The target was a transposase IS110-like N-terminal domain-containing protein from Methanomicrobia.

Target sequence: MEGELNKSCGLDIHKRFVIATILSRSGEKQQQRFSRDDVGILNLKNWVTSEKCDVVACESASDFWVPIYEALIDHLPVIVGNARDMKAFTHKKTDKIDSEVIAQLALNQIACGHPTLNRLSDNY

Starting nanobody, numbered sequentially along the chain: EVQLLESGGGEVQPGGSLRLSCAASGFTFSTAMMHWYRQAPGKQREWVSTILSDGSTHYASSVKGRFTISRDNAKNTLYLQMSSLRAEDTAVYYCAKPRDYYRPPSGFRYWGQGTLVTVKP

In silico complex, binder last:
């Protein structure tokens, strides 16, 4: 794959809010919380586009990602991944997958093109 | 290349049922996330349902409990079973597949041609 990703956004999506982490290849990190409603999703979209994120990623454990996917998919790439597969690619000792972990996986997996990561990227 | 061909639309009375099909080719169907969308006259296209590669399903609140998305990987076919149909379900229904991000510079989704569902009062 030509071109490297410079910025990714990982979404930790809860019933009423989203924790979003933007991670740059240089290691810079930004994190914000958005309500999971029309206003919050619009604000999330504006933030990730103004920050020039190359990709947004989230897990599919619930239905909560769908409105966010619909708001973003026509503006930038969105990865919807399986939480079990995401855990398999982290080497952290904790079982938690947070927005920073998701951002790191998206940044590394897309840039690397690794064959064993196909499940994380099977929707793009 | 990728082709998506919807069928099964038609006219039906309120409370009736229809099953839509989407024949897919040109990609590995069994690992793809697949969607149904619809577009009513004069409205923007809206999401209806999604089925992931692991078989999990998701529905818009307006159709949950009435519509069932499913897939047959042996036939490369996506289905939408619609029941308890209402006038507001009248729309052109489209199946859709996300593009492979590893193959730029393509757009972000492939669309079928659509199949018309009309629920008559």
């Amino acid at each position: 794959m030509e071109g490297e990703l410079n910025k990714s956004c990982g979404l930790d999506i809860h019933k009423r809010f989203v924790i979003a982490t933007i991670l740059s290849r240089s290691g810079e990190k930004q994190q914000q919380r958005f309500s999971r409603d029309d206003v919050g999703i619009l604000n999330l979209k504006n933030w990730v586009t103004s920050e020039k994120c190359d990709v947004v990623a989230c897990e599919s454990a619930s239905d909560f990602w769908v409105p966010i996917y619909e708001a973003l998919i026509d503006h930038l790439p969105v990865i919807v991944g399986n939480a079990r597969d995401m855990k398999a690619f982290t080497h952290k000792k904790t079982d938690k997958i947070d927005s920073e972990v998701i951002a790191q996986l998206a940044l590394n997996q897309i840039a690397c093109g690794h064959p064993t990561l196909n499940r994380l990227s099977d929707n793009y | 290349e990728v082709q998506l061909l919807e069928s099964g639309g038609g006219e039906v009375q309120p409370g009736g049922s229809l099953r839509l099909s989407c024949a897919a080719s040109g990609f590995t169907f069994s690992t793809a996330m697949m969607h149904w969308y619809r577009q009513a006259p004069g409205k923007q296209r809206e999401w209806v349902s999604t089925i992931l590669s692991d078989g999990s399903t998701h529905y818009a609140s307006s159709v949950k409990g009435r519509f069932t998305i499913s897939r047959d990987n042996a036939k490369n076919t996506l289905y939408l079973q619609m029941s308890s149909l209402r006038a507001e379900d009248t729309a052109v229904y489209y199946c859709a597949k996300p593009r492979d991000y590893y193959r730029p510079p393509s757009g972000f989704r492939y669309w079928g041609q659509g199949t018309l569902v009309t629920v008559k009062p």

All structures and changes in binding were computed, and none was checked by experiment.

## Design 1

Combining A32V, T50N and R109V gave a far poorer predicted binder than the starting nanobody. No reliable pose emerged. Binder R109, in CDR3, had formed salt bridges with target E70 and D74, which valine cannot make. That loss was a plausible cause, but was not separated from the other replacements.

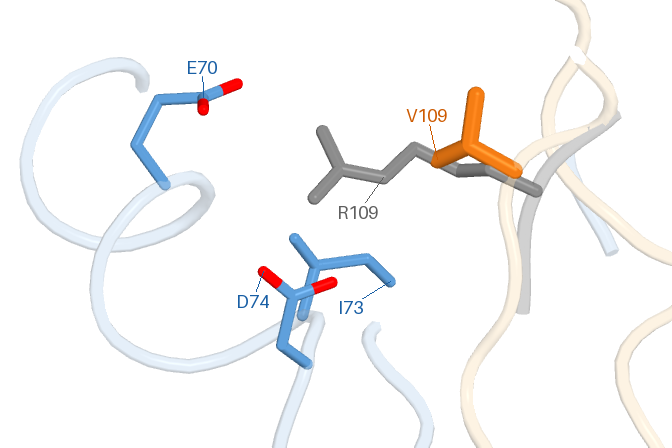
R109V is overlaid on the earlier pose near target E70, I73 and D74, with the old side chain gray, the new one orange and target residues blue. Only one of the repeated predictions is pictured each time, with dashes for its possible hydrogen bonds; only those that persist from model to model count as bonds in the text.

## Design 2

With T31V and S53R, predicted affinity decreased sharply, and the binder could not be placed with confidence. Binder T31 had only grazed target D122 and S53 had no stable partner, so the old contacts did not explain the result.

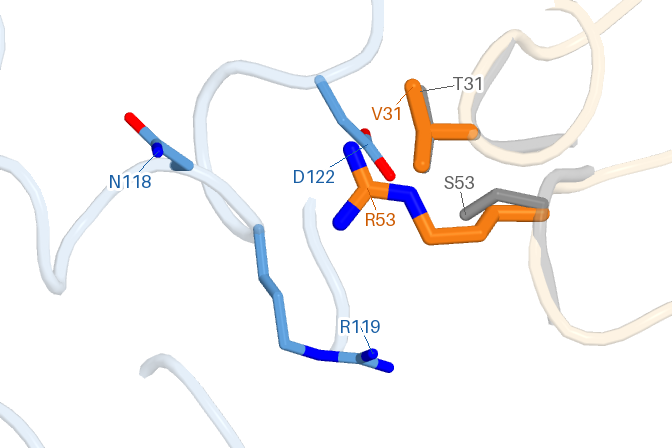
T31V and S53R are overlaid on the earlier pose near target N118, R119 and D122.

## Design 3

T31S and Y101R were predicted to strengthen binding, and this design became the running best. In CDR3, tyrosine had packed against target M1, P77, I110 and Y124, with a backbone hydrogen bond to Y124. In a shifted pose, arginine kept only M1, while binder S31 remained peripheral. These contacts did not account for the gain.

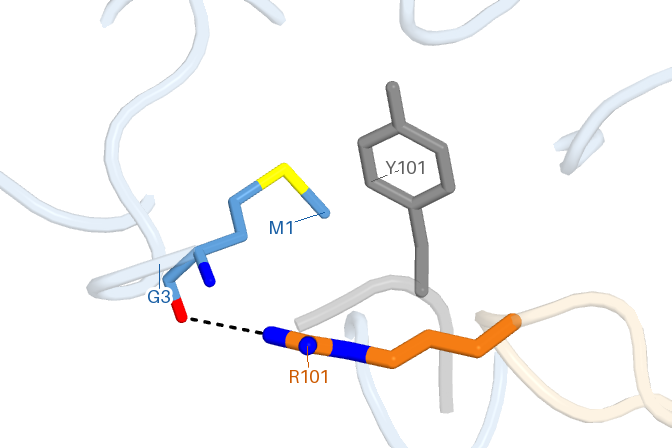
Y101R is shown in the new pose near target M1 and G3.

## Design 4

The pair P98H and F108A was far inferior by the score and yielded no dependable pose. Binder F108 had covered target I73 through P77, whereas P98 made only glancing contacts. Removing the ring probably stripped away important packing, although losing proline could also have loosened CDR3.

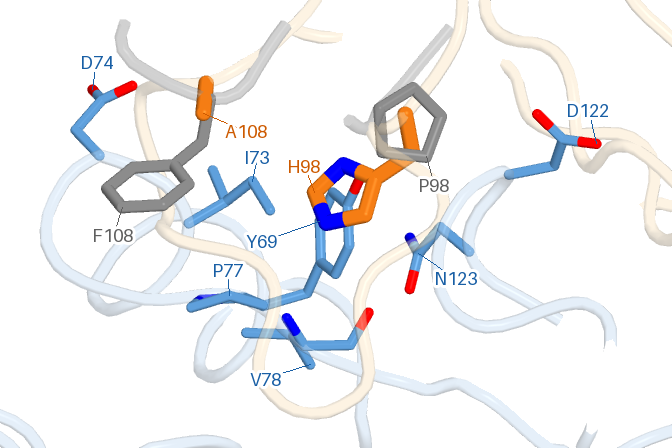
F108A and P98H are overlaid on the earlier pose near target Y69, I73, P77 and N123.

## Design 5

Predicted affinity increased with D100L and F108Y, and both were carried forward. Aspartate at CDR3 position 100 had only brushed the target, whereas leucine packed against target Y124. Binder Y108 retained the phenylalanine's contacts. The new nonpolar contact was the likelier source of the gain, although neither replacement was tested alone.

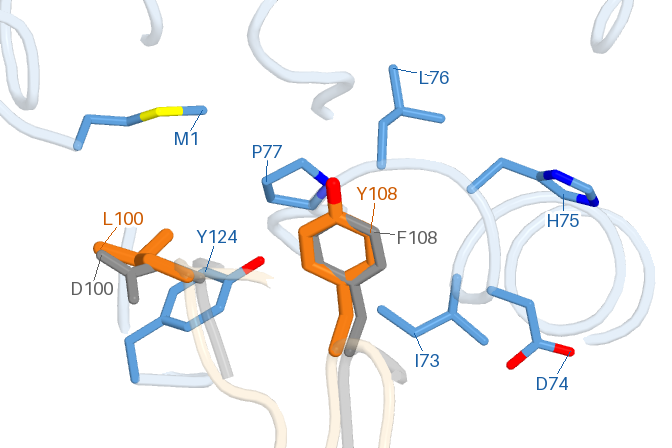
F108Y and D100L are shown with target I73 through P77 and Y124.

## Design 6

H58Y with S106G made a poorer predicted binder. In CDR2, tyrosine exchanged histidine's hydrogen bond to target D63 for bonds to S60 and stayed against W65. Binder position 106 had no lasting contact before or after. The pose shifted, and binder Y102 gained packing while P98 lost target Y124, leaving the cause unclear.

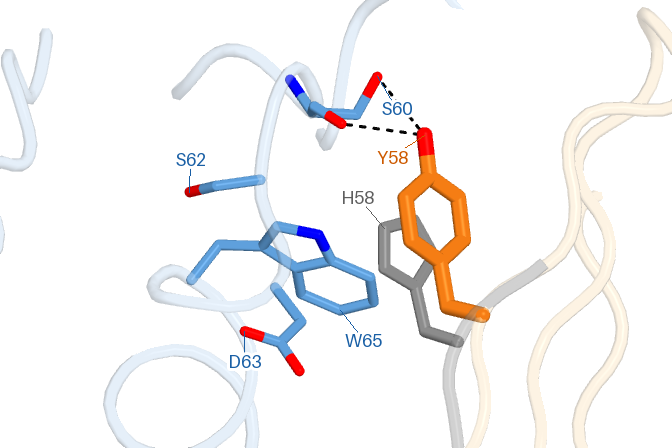
H58Y is shown with target S60, S62, D63 and W65.

## Design 7

D54Q and R99V were predicted to weaken binding greatly, and the pose was unresolved. Binder D54, in CDR2, had hydrogen-bonded to target N82, while R99 lay at the edge of target Y124. The longer glutamine may have disrupted that bond, or valine may have altered CDR3.

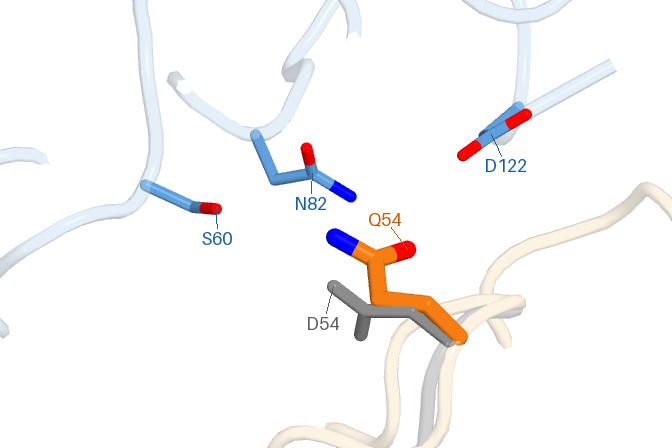
D54Q is overlaid on the earlier pose near target S60, N82 and D122.

## Design 8

Together, H58Y, L100F and Y108F were superior by the score and gave the new running best. Where leucine had reached only target Y124, binder F100 also engaged L5, V55, P77 and I110, suggesting that the larger ring filled a hydrophobic patch. Binder Y58 hydrogen-bonded to the target S60 backbone and packed against D63 and W65. Restoring F108 left that position's contacts unchanged. No replacement's contribution was isolated.

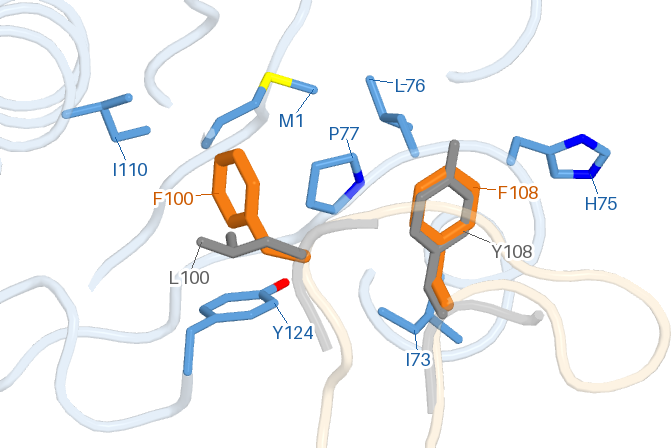
Y108F and L100F are shown with target I73, L76, P77, I110 and Y124.

## Design 9

S31R and M33N left predicted affinity essentially unchanged and were not retained. In CDR1, methionine's packing against target W65, Y69, V80 and N123 gave way to an asparagine hydrogen bond with the V80 backbone, while binder position 31 stayed marginal. That bond and a new one from binder K97 to the target D122 backbone may have offset the lost packing.

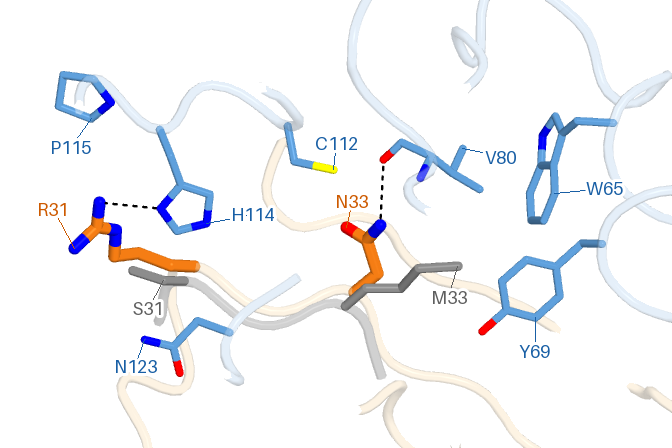
M33N and S31R are shown with target W65, Y69, V80, P115 and N123.

## Design 10

S53K plus P98S produced a much poorer predicted binder with no trustworthy pose. In the running best, binder S53 hydrogen-bonded to target D122, and binder P98 rested against target N123 and Y124. Lysine may have been too long for the first site, or serine too flexible for the second.

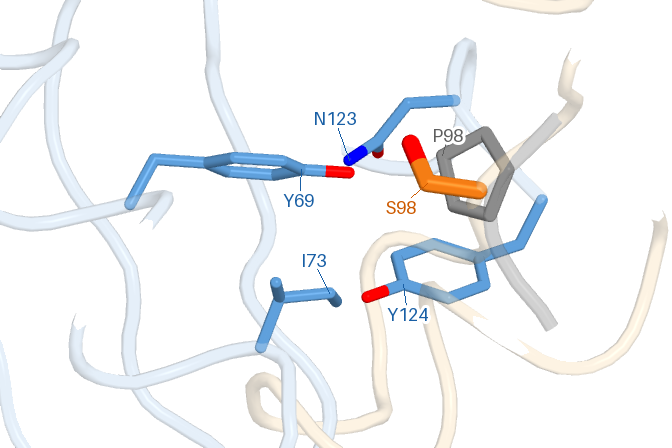
P98S is overlaid on the earlier pose near target Y69, I73, N123 and Y124.

## Design 11

Predicted affinity decreased with H35F and F100M. At CDR1 position 35, phenylalanine still packed against target Y69 but could not keep histidine's hydrogen bond to it. In a shifted pose, binder M100 held target P77 and Y124 and gained S121, but lost L5, V55 and I110. Either replacement could have been responsible.

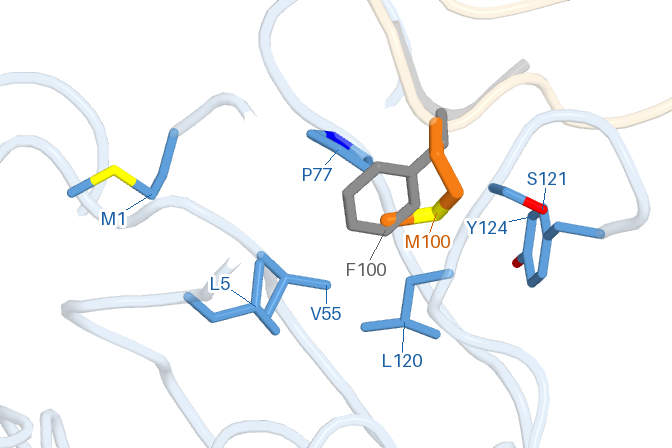
F100M is shown with target L5, V55, P77, S121 and Y124.

## Design 12

The CDR3 replacements K97L, P98N and R109H were markedly inferior by the score, and the binder's placement was uncertain. Histidine, shorter than arginine and mostly uncharged, was unlikely to preserve the salt bridges to target E70 and D74. Proline's packing against target N123 and Y124 may also have been lost.

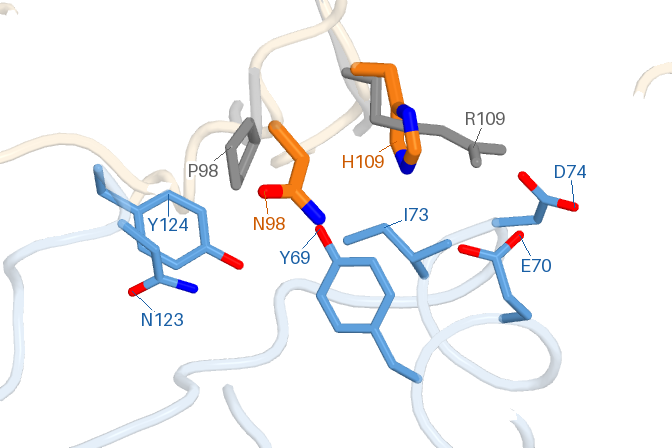
R109H and P98N are overlaid on the earlier pose near target E70, D74, N123 and Y124.

## Design 13

P98G and F108H were predicted to weaken binding severely, again without a reliable pose. Glycine offered no side chain to target N123 and Y124, and histidine brought a smaller, more polar ring to the position facing target I73 through P77. As in design 4, the two positions' effects could not be separated.

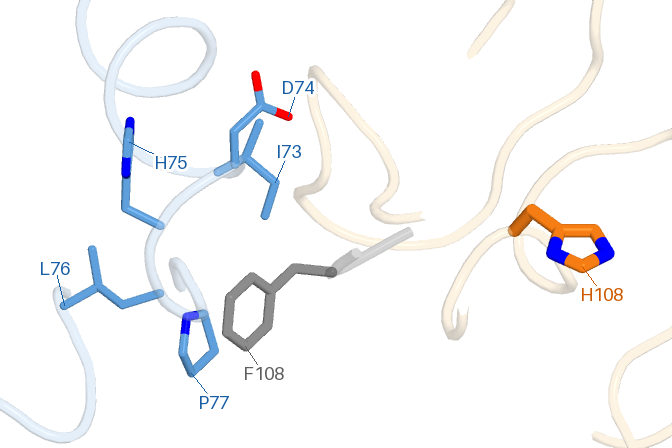
F108H is overlaid on the earlier pose near target I73 through P77.

## Design 14

The design carrying S31Y and F100L was a poorer predicted binder. Tyrosine gained packing against target R119, but leucine kept only target P77 and Y124, and binder M33 lost target W65 and N123. Leucine, though part of the gain in design 5, appeared to fill the hydrophobic patch less fully than phenylalanine.

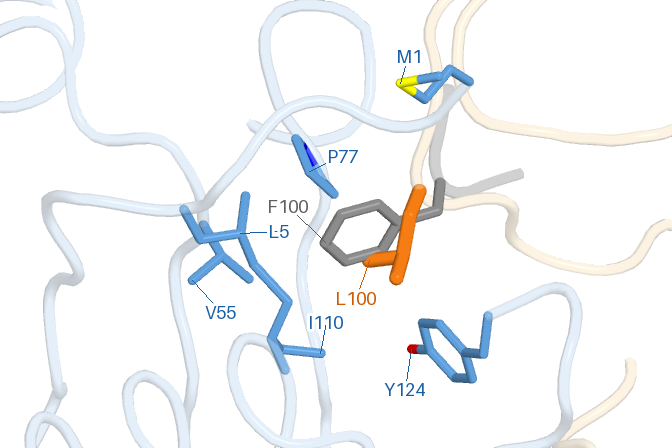
F100L is shown with target L5, V55, P77, I110 and Y124.

## Design 15

S53V and Y58K brought a large decrease in predicted affinity. Valine lacked the hydroxyl that had bonded to target D122 and lay against P115 instead. Lysine formed a salt bridge with target D63 and bonded to the S60 and A61 backbone, but gave up packing against W65. The new polar contacts apparently did not compensate for the combined losses.

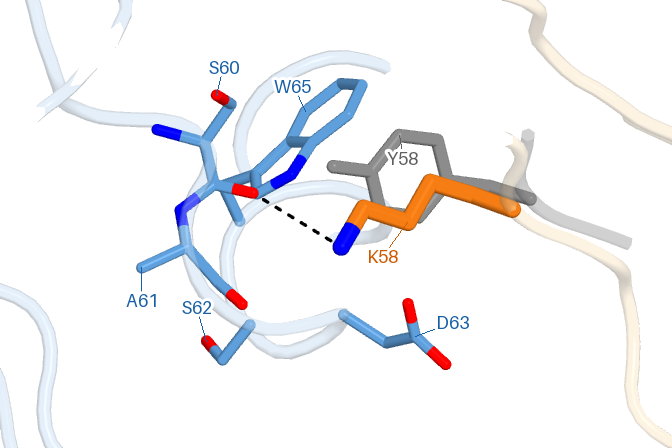
Y58K is shown with target S60, A61, D63 and W65.

## Design 16

With S53T and F100V, the design was far inferior by the score. Threonine kept a hydroxyl but lost the bond to target D122, and valine only skimmed target P77, probably being too short to span the patch. The pose shifted, and binder P98 parted from target N123 and Y124.

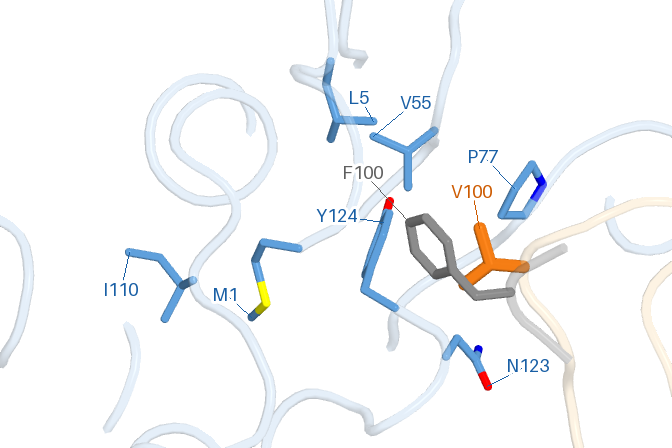
F100V is shown with target L5, V55, P77, I110 and Y124.

## Design 17

S31T, F100T and F108S gave a far poorer predicted binder, which adopted a different pose. Binder T31 had no stable contact, T100 scarcely reached target D122, and S108 kept only target I73 and a hydrogen bond to D74. Small polar side chains seemed unable to substitute for the two aromatic rings.

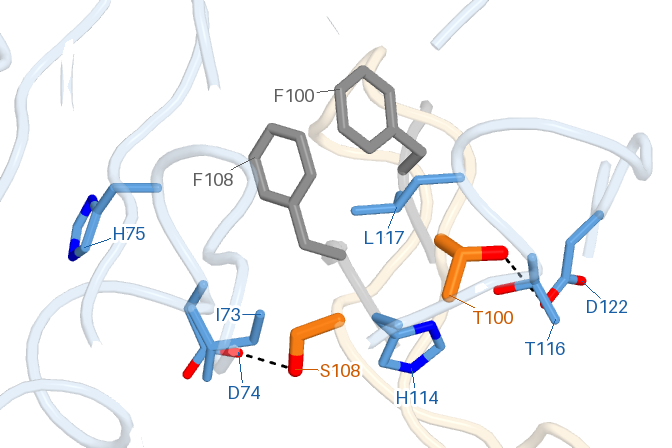
F100T and F108S are shown with target I73, D74 and D122.

## Design 18

M33N and F100T were predicted to weaken binding substantially. Asparagine again bonded to the target V80 backbone, while binder T100 left the hydrophobic patch and made a backbone hydrogen bond to target D122. Binder D54 also approached the like-charged target D85. Because M33N had been tolerated in design 9, losing F100 was the likelier cause.

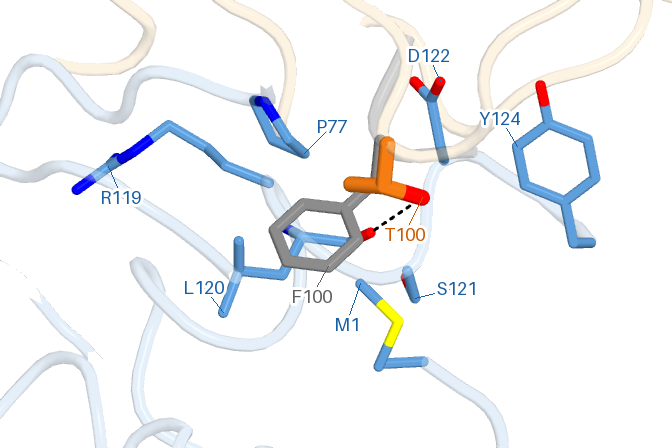
F100T is shown with target P77, D122 and Y124.

## What the predictions favored

Design 8 was the best overall, differing from the start by T31S, H58Y, D100F and Y101R. It was a far better predicted binder than the starting nanobody, with a moderately confident interface.

Final sequence: EVQLLESGGGEVQPGGSLRLSCAASGFTFSSAMMHWYRQAPGKQREWVSTILSDGSTYYASSVKGRFTISRDNAKNTLYLQMSSLRAEDTAVYYCAKPRFRYRPPSGFRYWGQGTLVTVKP

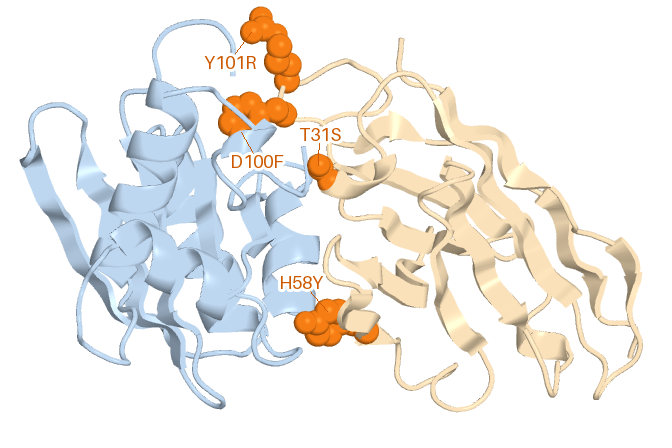
The final complex is shown with the target pale blue, the binder pale orange and side chains that differ from the start as orange spheres.

The predictions favored two aromatic anchors in CDR3. The better supported was phenylalanine at binder position 100, against target L5, V55, P77, I110 and Y124. The other was phenylalanine or tyrosine at 108, over target I73 through P77. Arginines complemented nearby acidic residues, with binder R109 pairing with target E70 and D74, and binder R101 with target E2.

Around these, the favored design used binder P98 against target N123 and Y124, a small serine at 53 bonded to target D122, and a ring at 58 against target W65. Binder H35, Y37 and D54 supplied hydrogen bonds to target Y69, E70 and N82, respectively, while positions 31 and 33 appeared more tolerant.

The predictions disfavored smaller or polar substitutes for F100, small residues or histidine at 108, larger residues at 53, and removal of P98 or R109. Since every design combined replacements, these preferences remained inferences.